A protein surface that mixes amides, charges and nonpolar side chains poses a problem of exchange: a binder must displace water from it and offer each buried group something at least as good. Here that surface spans helices, strands and loops of the signal recognition particle 19 kDa protein from a Candidatus Bathyarchaeota archaeon, and the binder is an antibody Fv. Nothing here is measured; structures and outcomes alike are computed predictions.

Target sequence: MRRRDEIVLWPAYFDLTKTRSQGRRVPKKLAKANPSVDDIAKALQSLNVPHRIVPDAAYPRIPYERKGMILVKKVMPKNKFIKEVAAKIESSRSISGARKT

Starting antibody: VH: QVQLVQSGAEVKKPGASVKVSCKASGYTSTYDNVHWVRQAPGQGLEWMGTIALSDGSTNYAQKFQGRVSMTRDTSTSTVYMELSSLRYEDTAVYYCARTVLLDIGSSELSYGAYLDYWGQGTLVTVSS VL: QSVLTQPASVSGSPGQSITISCTGTSSDKIELNLVSWYQQHPGKAPKLMIYEVSKRPSGVSSRFSGSKSGNTASLTISGLQAEDEADYYCFSLIGGGKMVFGGGTKLTVL

Predicted structure:
Amino acid sequence: MRRRDEIVLWPAYFDLTKTRSQGRRVPKKLAKANPSVDDIAKALQSLNVPHRIVPDAAYPRIPYERKGMILVKKVMPKNKFIKEVAAKIESSRSISGARKT
Amino acid sequence: QVQLVQSGAEVKKPGASVKVSCKASGYTSTYDNVHWVRQAPGQGLEWMGTIALSDGSTNYAQKFQGRVSMTRDTSTSTVYMELSSLRYEDTAVYYCARTVLLDIGSSELSYGAYLDYWGQGTLVTVSS
Amino acid sequence: QSVLTQPASVSGSPGQSITISCTGTSSDKIELNLVSWYQQHPGKAPKLMIYEVSKRPSGVSSRFSGSKSGNTASLTISGLQAEDEADYYCFSLIGGGKMVFGGGTKLTVL
């Protein structure tokens, strides 16, 4: 359930395997194959953005896929924000599992 | 009730490093971010960066990029901030801070967006 | 300097209302939906007074309120009391996961 000051982030927005008509909203160079709500949530935490996960939500353009959605406080224009989130998802793959002393 | 206890005051020489600890007691969450904030004598508050407790990922203010390192030890509920190549202007009180964990009880907690619980502060003096 | 601009000082008499502004730069186009406000008395850690623009934590007096309009957030203190004399800071996300404090405002109660 979306609040007035929230925007919705769908996994399809960031999905390399989707066309733009299927809902991808970033260039393929910023996209990841089959991103999860967990991938998005970790990026949002790294970006200091409050969020909540709605598991099993169905994206309207692909209603038979129930991959969930994330509700996020609006902190900047949605298109710019989506690109920041996508960039953080991409960079976090390179540091996954890395140890620091 | 969350309590943040920081390590004691330090005196360091220019060029050295300092490592400040911040131990949480009471309720903690893996969705929390821990922030480090400093305040030089007579000056305002300065955000240094954030460490996410879920995976240890960090986000540093550009001013400190390359000199600051934040780490976590989830087994002891402790985070660390290390500042290297210390200068006289790094003399400050260093605070750790984190969000209120009670607000929603769901994945929508405001992790890292505001600073409800603060440590007592750690004075670091850089002096030759 | 800071991308969040506050007046250096404000003053008011006991019982009056005062407002402290926090203005973001237009170049960042930051919507201040996550602004929080902190009160700091000398020698003490800051205390959260307002979060998410207008929400008040438990234990904070209803004399403190917050709002925003455009790229300016405001903290209003009504029924001003001597113990309100302190430094006040706004704090916000500015994109890329970076956060920033305003420069701070000294409130003097006359």

Numbering runs sequentially along each chain. Antibody residues are marked heavy or light, and all others belong to the target. Each variant is made from, and compared with, the parent, the best design so far.

The first variant combines heavy T30I and heavy N59Q. The threonine grazes target Q45, and the asparagine hydrogen bonds to the backbone of target S46. The computed call is that binding is down, so the parent stays. Both new residues make the same contacts as the old, which leaves the loss unexplained.

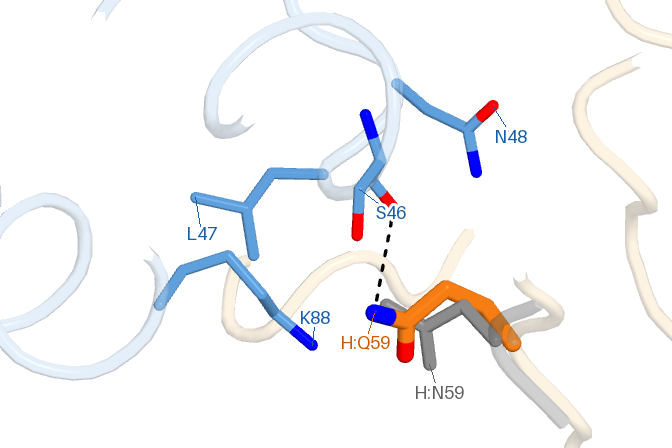
Heavy N59Q, with the old side chain gray, the new one orange, and target S46, L47, N48 and K88 blue. These views use one predicted model apiece and draw its polar contacts as dashes; some don't hold up in repeat predictions, and the text doesn't count them.

Next come heavy D55A, heavy N59P, light D28G and light G97S. Heavy D55 brushes target K42, heavy N59 bonds to target S46, light D28 has no steady contact, and the light G97 backbone bonds to target N48. When these are introduced, the predicted complex is far weaker. No reliable pose emerges to inspect. Proline cannot replace the amide's hydrogen bond, but any of the four could be responsible.

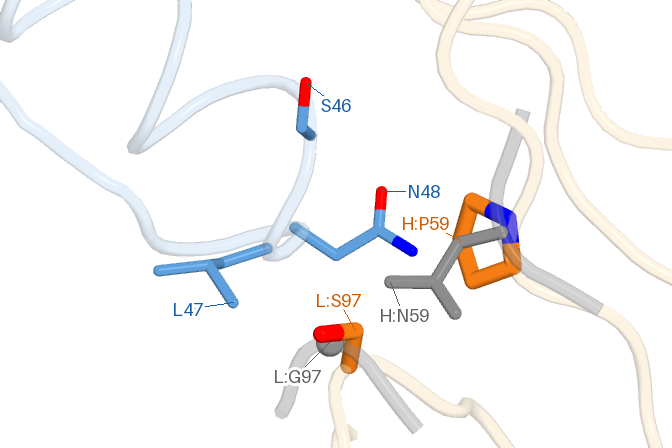
Light G97S and heavy N59P with target S46, L47 and N48.

Heavy E108V replaces a glutamate that forms salt bridges with target R3 and R52, while light G95V changes a residue skimming target M76 and E84. According to the prediction, the antibody is no better or worse at holding the target, and the parent stays. Heavy V108 still packs against R52, and light V95 remains peripheral. The salt bridges may be worth little, as is common where water competes for charges.

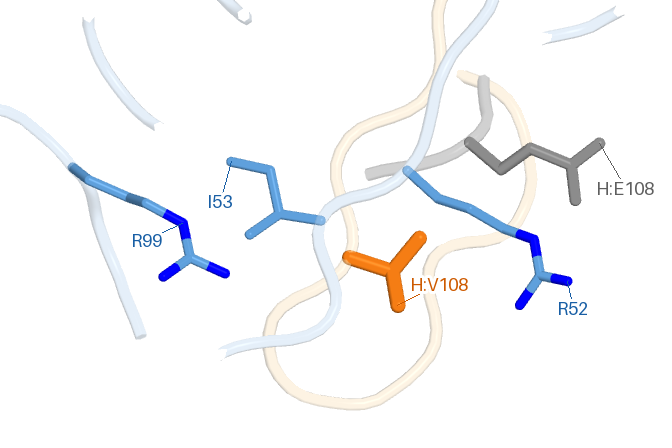
Heavy E108V with target R52 and I53, the old binder laid onto the new pose.

Heavy H35Q and light G97W both alter neighbours of target N48, which the histidine grazes and the glycine backbone hydrogen bonds. The pair is predicted to be detrimental to binding. Heavy Q35 bonds to N48, and light W97 covers target V49, V75, M76, F81 and E84. However, the pose shifts: despite further new contacts, heavy D32 loses target Q45 and heavy E108 loses target R52. The local gains apparently do not repay the displacement.

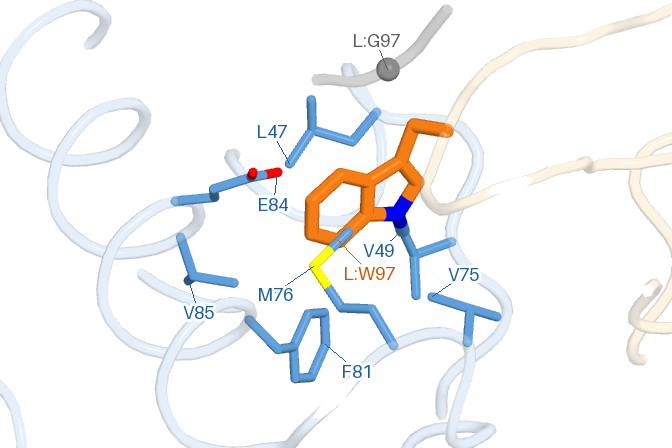
Light G97W with target V49, V75, M76, F81 and E84.

Heavy Y31R and heavy Y111L replace two tyrosines, the first bonded through its backbone to target Q45, the second without a steady partner. Relative to the parent, they seem in the model to favor complex formation, and both are carried forward. Heavy R31 keeps the backbone bond, while heavy L111 packs against target Q45 and N48. Leucine may fit where the ring does not, though the two mutations are not tested apart.

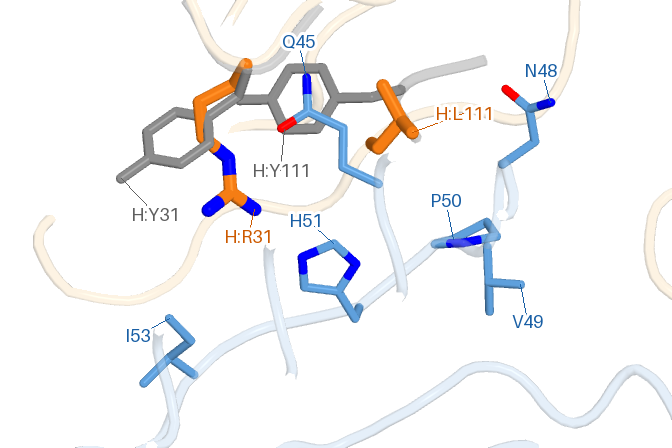
Heavy Y111L and heavy Y31R with target Q45, N48, P50 and H51.

Light L34F and light L93K change two leucines, the first resting on target P50, K73 and V75, the second on target N48 and V75. On this prediction, binding would be much weaker, and no trustworthy pose is found. Crowding by the ring and the cost of burying a lysine's charge are both plausible causes.

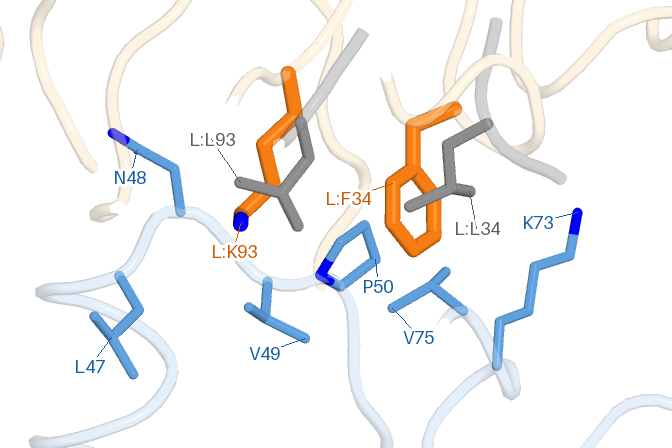
Light L34F and light L93K with target N48, P50, K73 and V75.

Heavy L109S alters a residue that skims target H51 and R52, and light E31F one that lies against target K74, V75 and M76. Here the call is that predicted binding is flat, so neither is kept. The serine grazes H51, and the phenylalanine packs against V75 and M76. This light-chain position seems to tolerate quite different chemistry.

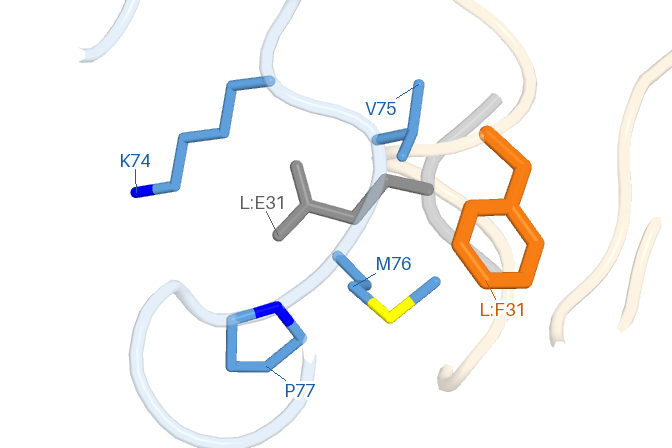
Light E31F with target K74, V75 and M76.

Another variant brings heavy S57G, heavy N59S, heavy L111D and light G97I. In the parent, the first two positions hydrogen bond to target S46, heavy L111 packs against target Q45 and N48, and light G97 bonds to N48. With these introduced, the modelled complex is weaker. The antibody sits differently, with heavy D111 meeting target Y13, R25 and Y59. Disturbing so many contacts together probably makes the original site less attractive.

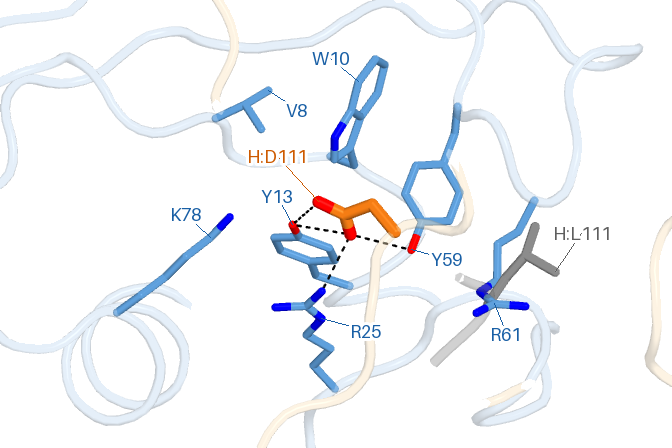
Heavy L111D with target Y13, R25 and Y59, the old binder laid onto the new pose.

Now consider heavy L102E, heavy L111S, heavy A113I and light E31G. Heavy L102 has no lasting contact, but heavy L111 touches target Q45 and N48, heavy A113 target P50, and light E31 the target loop from K74 to M76. According to the prediction, this antibody is worse at holding the target. Heavy I113 still meets P50, whereas heavy S111 and light G31 make only glancing contacts. Lost packing from those shortened side chains is a likely cause.

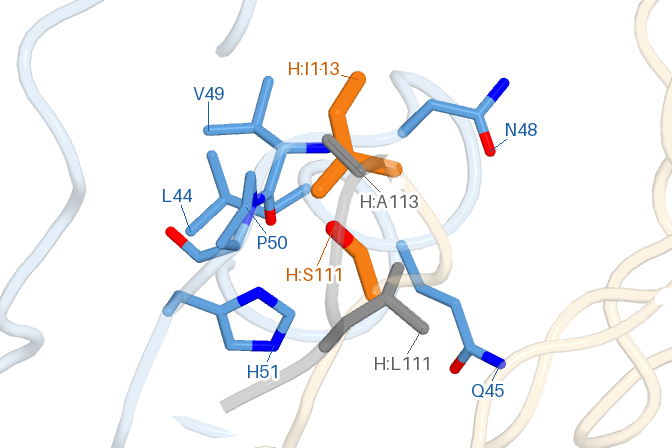
Heavy L111S and heavy A113I with target Q45, N48, P50 and H51.

Heavy T50S trims a threonine that bonds to and packs against target N48, and light G96L replaces a glycine whose backbone bonds to target E84. The pair is expected to benefit binding, and this variant becomes the parent. Heavy S50 keeps the hydrogen bond. Light L96 settles against target L47, M76, F81 and E84, and light G97 gains a backbone bond to L47, although light L93 slips off N48. Covering this largely nonpolar patch plausibly drives the gain.

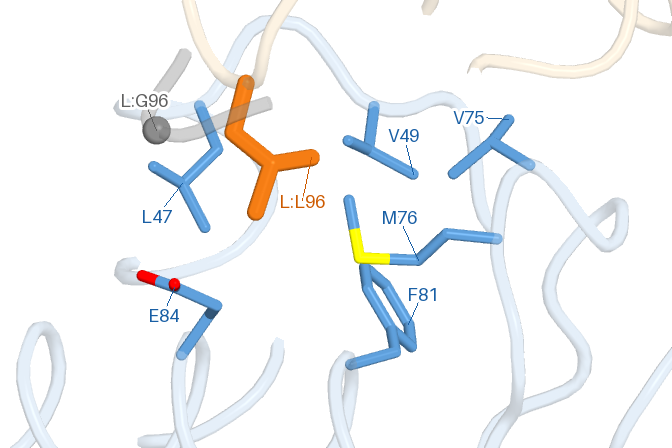
Light G96L with target L47, M76, F81 and E84.

The next set is heavy R31D, heavy E108M, light E31D and light L96Y. In this parent, heavy R31 forms a salt bridge with target D38 and heavy E108 with target R52, light E31 holds target V75, and light L96 covers the nonpolar patch. Relative to the parent, the set is predicted to disfavor complex formation. Both bridges vanish, as do several heavy-chain contacts with target Q45, although heavy M108 and light D31 still pack. Light Y96 retains only target E84, suggesting that tyrosine fits the patch poorly.

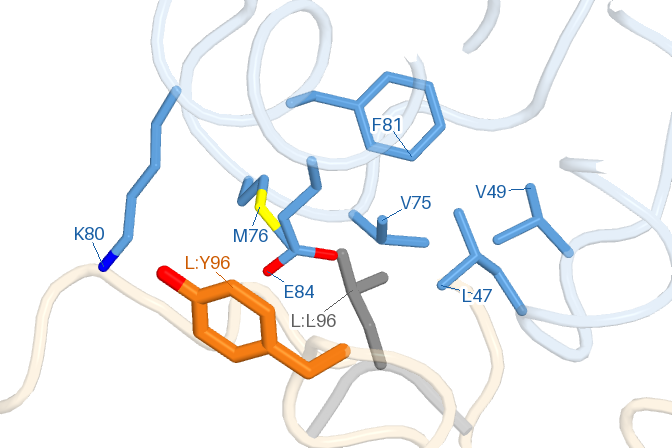
Light L96Y with target L47, M76, F81 and E84.

Heavy S57N changes a serine brushing target S46, and light G97A adds a methyl where the backbone bonds to target L47 and N48. On this prediction, binding would be weaker. Yet those bonds survive, the alanine packs against L47, and the asparagine against S46. Light E31 loses its backbone bond to target V75, but the contacts offer no clear explanation. Glycine's conformational freedom may matter here.

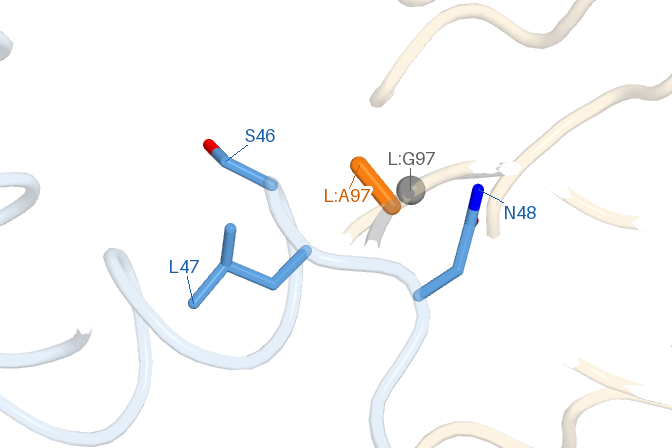
Light G97A with target S46, L47 and N48.

Heavy A113H and light N33W enlarge two residues. The alanine lightly touches target N48 and P50, while the asparagine packs against target K73 and bonds to the K74 backbone. The computed call is that binding is sharply down. The histidine meets P50, and the tryptophan keeps the bond while spreading over target K73 to V75, but light E31 and light L34 both lose V75. The large ring may be displacing its own neighbours.

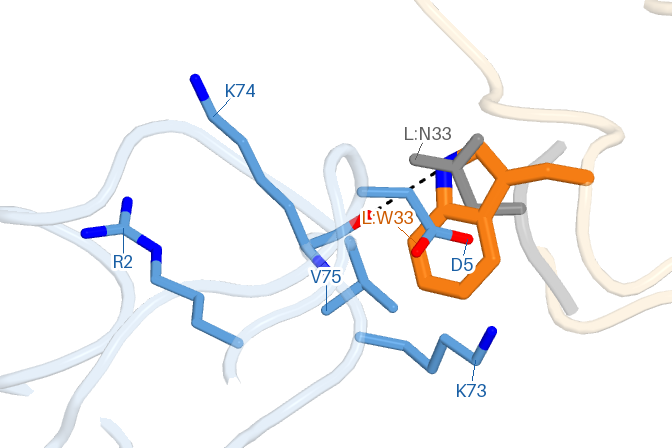
Light N33W with target K73, K74 and V75.

Heavy T30N, heavy E108D, light N33D and light L96R arrive together. The old residues respectively contact target Q45, R52, the K73 and K74 pair, and the patch around F81. When these mutations are introduced, the predicted complex is weaker. Heavy N30 keeps its backbone bond, but both aspartates make only faint contact. Light R96 holds just target E84, and light G97 loses its bond to target L47. Offering opposite charges to the target apparently does not make up for lost fit.

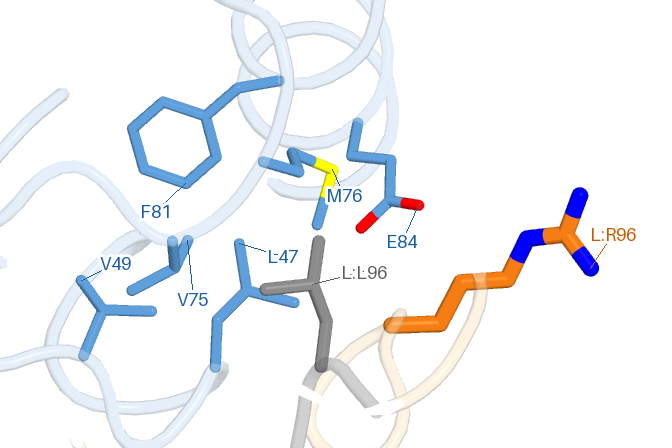
Light L96R with target L47, M76, F81 and E84.

Heavy S107G and heavy S110Y lie in CDR-H3, where the first serine has no steady contact and the second skims target P50 and H51. According to the prediction, they make the antibody better at holding the target, and both join the parent. Heavy Y110 packs against target H51 and R52, and heavy G107 grazes target I53 and P55. Heavy I104 now reaches R52, heavy E108 target V54, and heavy S57 bonds to target S46, though light E31 loses its backbone bond. A broad ring and a flexible glycine may together seat the loop along this strand.

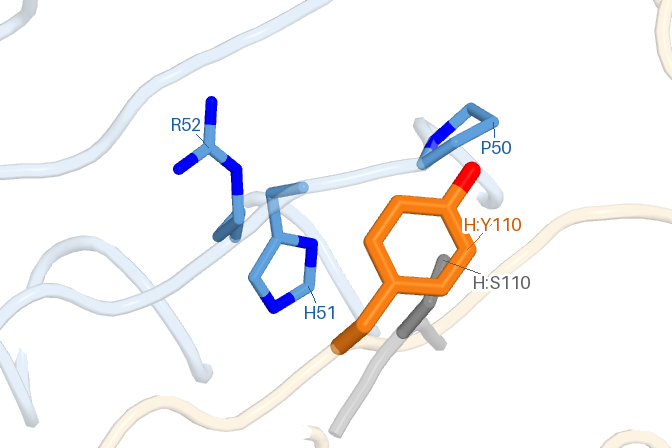
Heavy S110Y with target P50, H51 and R52.

Heavy S50T restores threonine where serine bonds to target N48, and light I30V shortens a residue with no steady contact. The pair is predicted to be neutral for binding, so the parent stays. Threonine keeps the bond and adds packing, light V30 stays out of contact, and heavy T30 and heavy S57 lose hydrogen bonds. Either hydroxyl residue seems to serve, which points to light G96L as the source of the earlier gain.

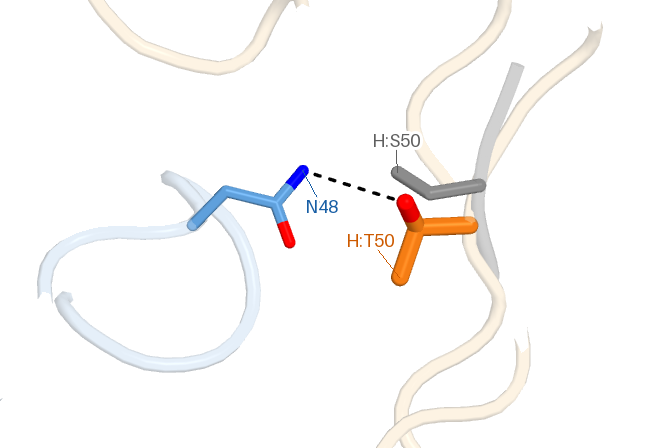
Heavy S50T with target N48.

Take next heavy R31Y, heavy Y110E, heavy L111Y and light L96G. Heavy R31 pairs with target D38, heavy Y110 covers target H51 and R52, heavy L111 packs against target Q45 and H51 and bonds to the H51 backbone, and light L96 covers its patch. Relative to the parent, the modelled variant strongly disfavors complex formation. The salt bridge and patch packing disappear, heavy E110 hardly reaches H51, and CDR-H3 loses its backbone bonds to target H51 and I53. Loosening several regions at once probably explains the size of the drop.

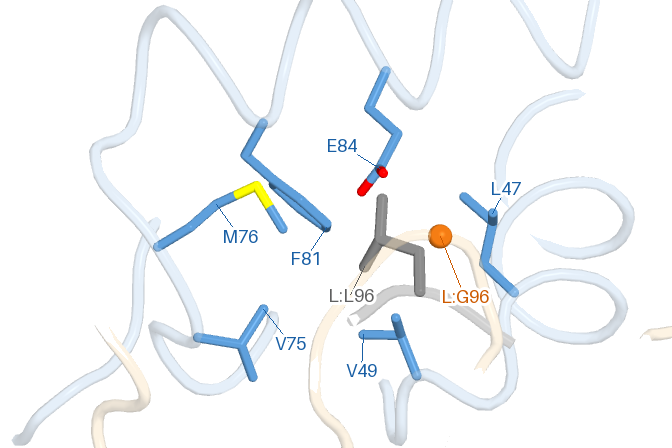
Light L96G with target L47, M76, F81 and E84.

Heavy A113N comes with light K29I, light I30V and light E31F. The alanine rests on target P50 and the glutamate on target V75, while the other two have no steady partners. On this prediction, binding would be stronger, and all four are kept. Heavy N113 retains P50 and adds a hydrogen bond to the target N48 backbone. Light F31 packs against V75, and its two mutated neighbours remain out of contact. The new bond is a reasonable explanation, although no variant isolates it.

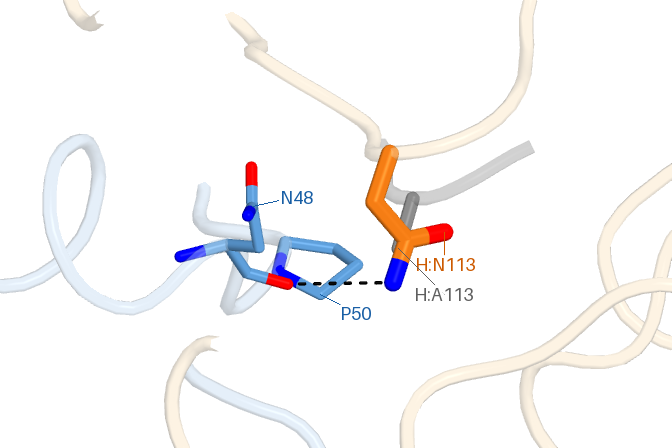
Heavy A113N with target N48 and P50.

That variant is the best overall, with a confidently modelled interface and predicted binding far better than the start. It carries heavy Y31R, T50S, S107G, S110Y, Y111L and A113N, together with light K29I, I30V, E31F and G96L.

Final antibody: VH: QVQLVQSGAEVKKPGASVKVSCKASGYTSTRDNVHWVRQAPGQGLEWMGSIALSDGSTNYAQKFQGRVSMTRDTSTSTVYMELSSLRYEDTAVYYCARTVLLDIGSGELYLGNYLDYWGQGTLVTVSS VL: QSVLTQPASVSGSPGQSITISCTGTSSDIVFLNLVSWYQQHPGKAPKLMIYEVSKRPSGVSSRFSGSKSGNTASLTISGLQAEDEADYYCFSLIGLGKMVFGGGTKLTVL

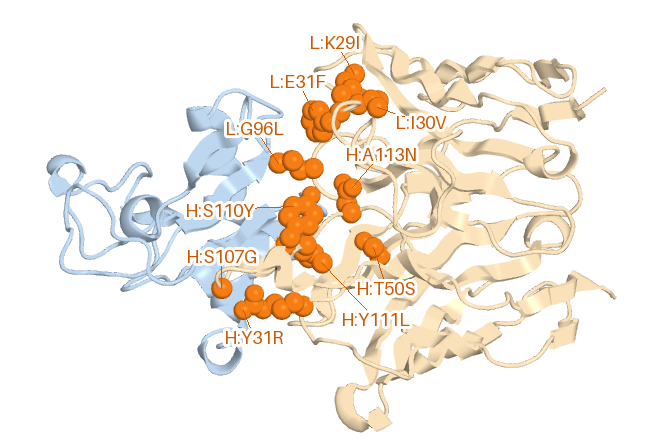
The whole final complex, target pale blue and binder pale orange, with side chains that differ from the start as orange spheres.

The predictions favor compact polar partners around target Q45, S46 and N48: asparagines at heavy 33, 59 and 113, and small hydroxyl residues at heavy 50, 54 and 57. Nearby, arginine at heavy 31 complements target D38. Along the target strand from H51 to V54, they favor backbone pairing by heavy L109 and heavy L111, with an aromatic ring at heavy 110. On the light chain, they favor leucine at 96 against target L47, M76 and F81, glycine at 97, and leucines at 34 and 93. Heavy 108 and light 31 appear more tolerant.

Because the mutations come in groups, the cautions are inferences. The predictions argue against any side chain at light 97, charge or an aromatic ring at light 96, small polar residues at heavy 111, and bulky rings at light 33 or 34. Above all, they disfavor new contacts made at the expense of those that already seat the antibody.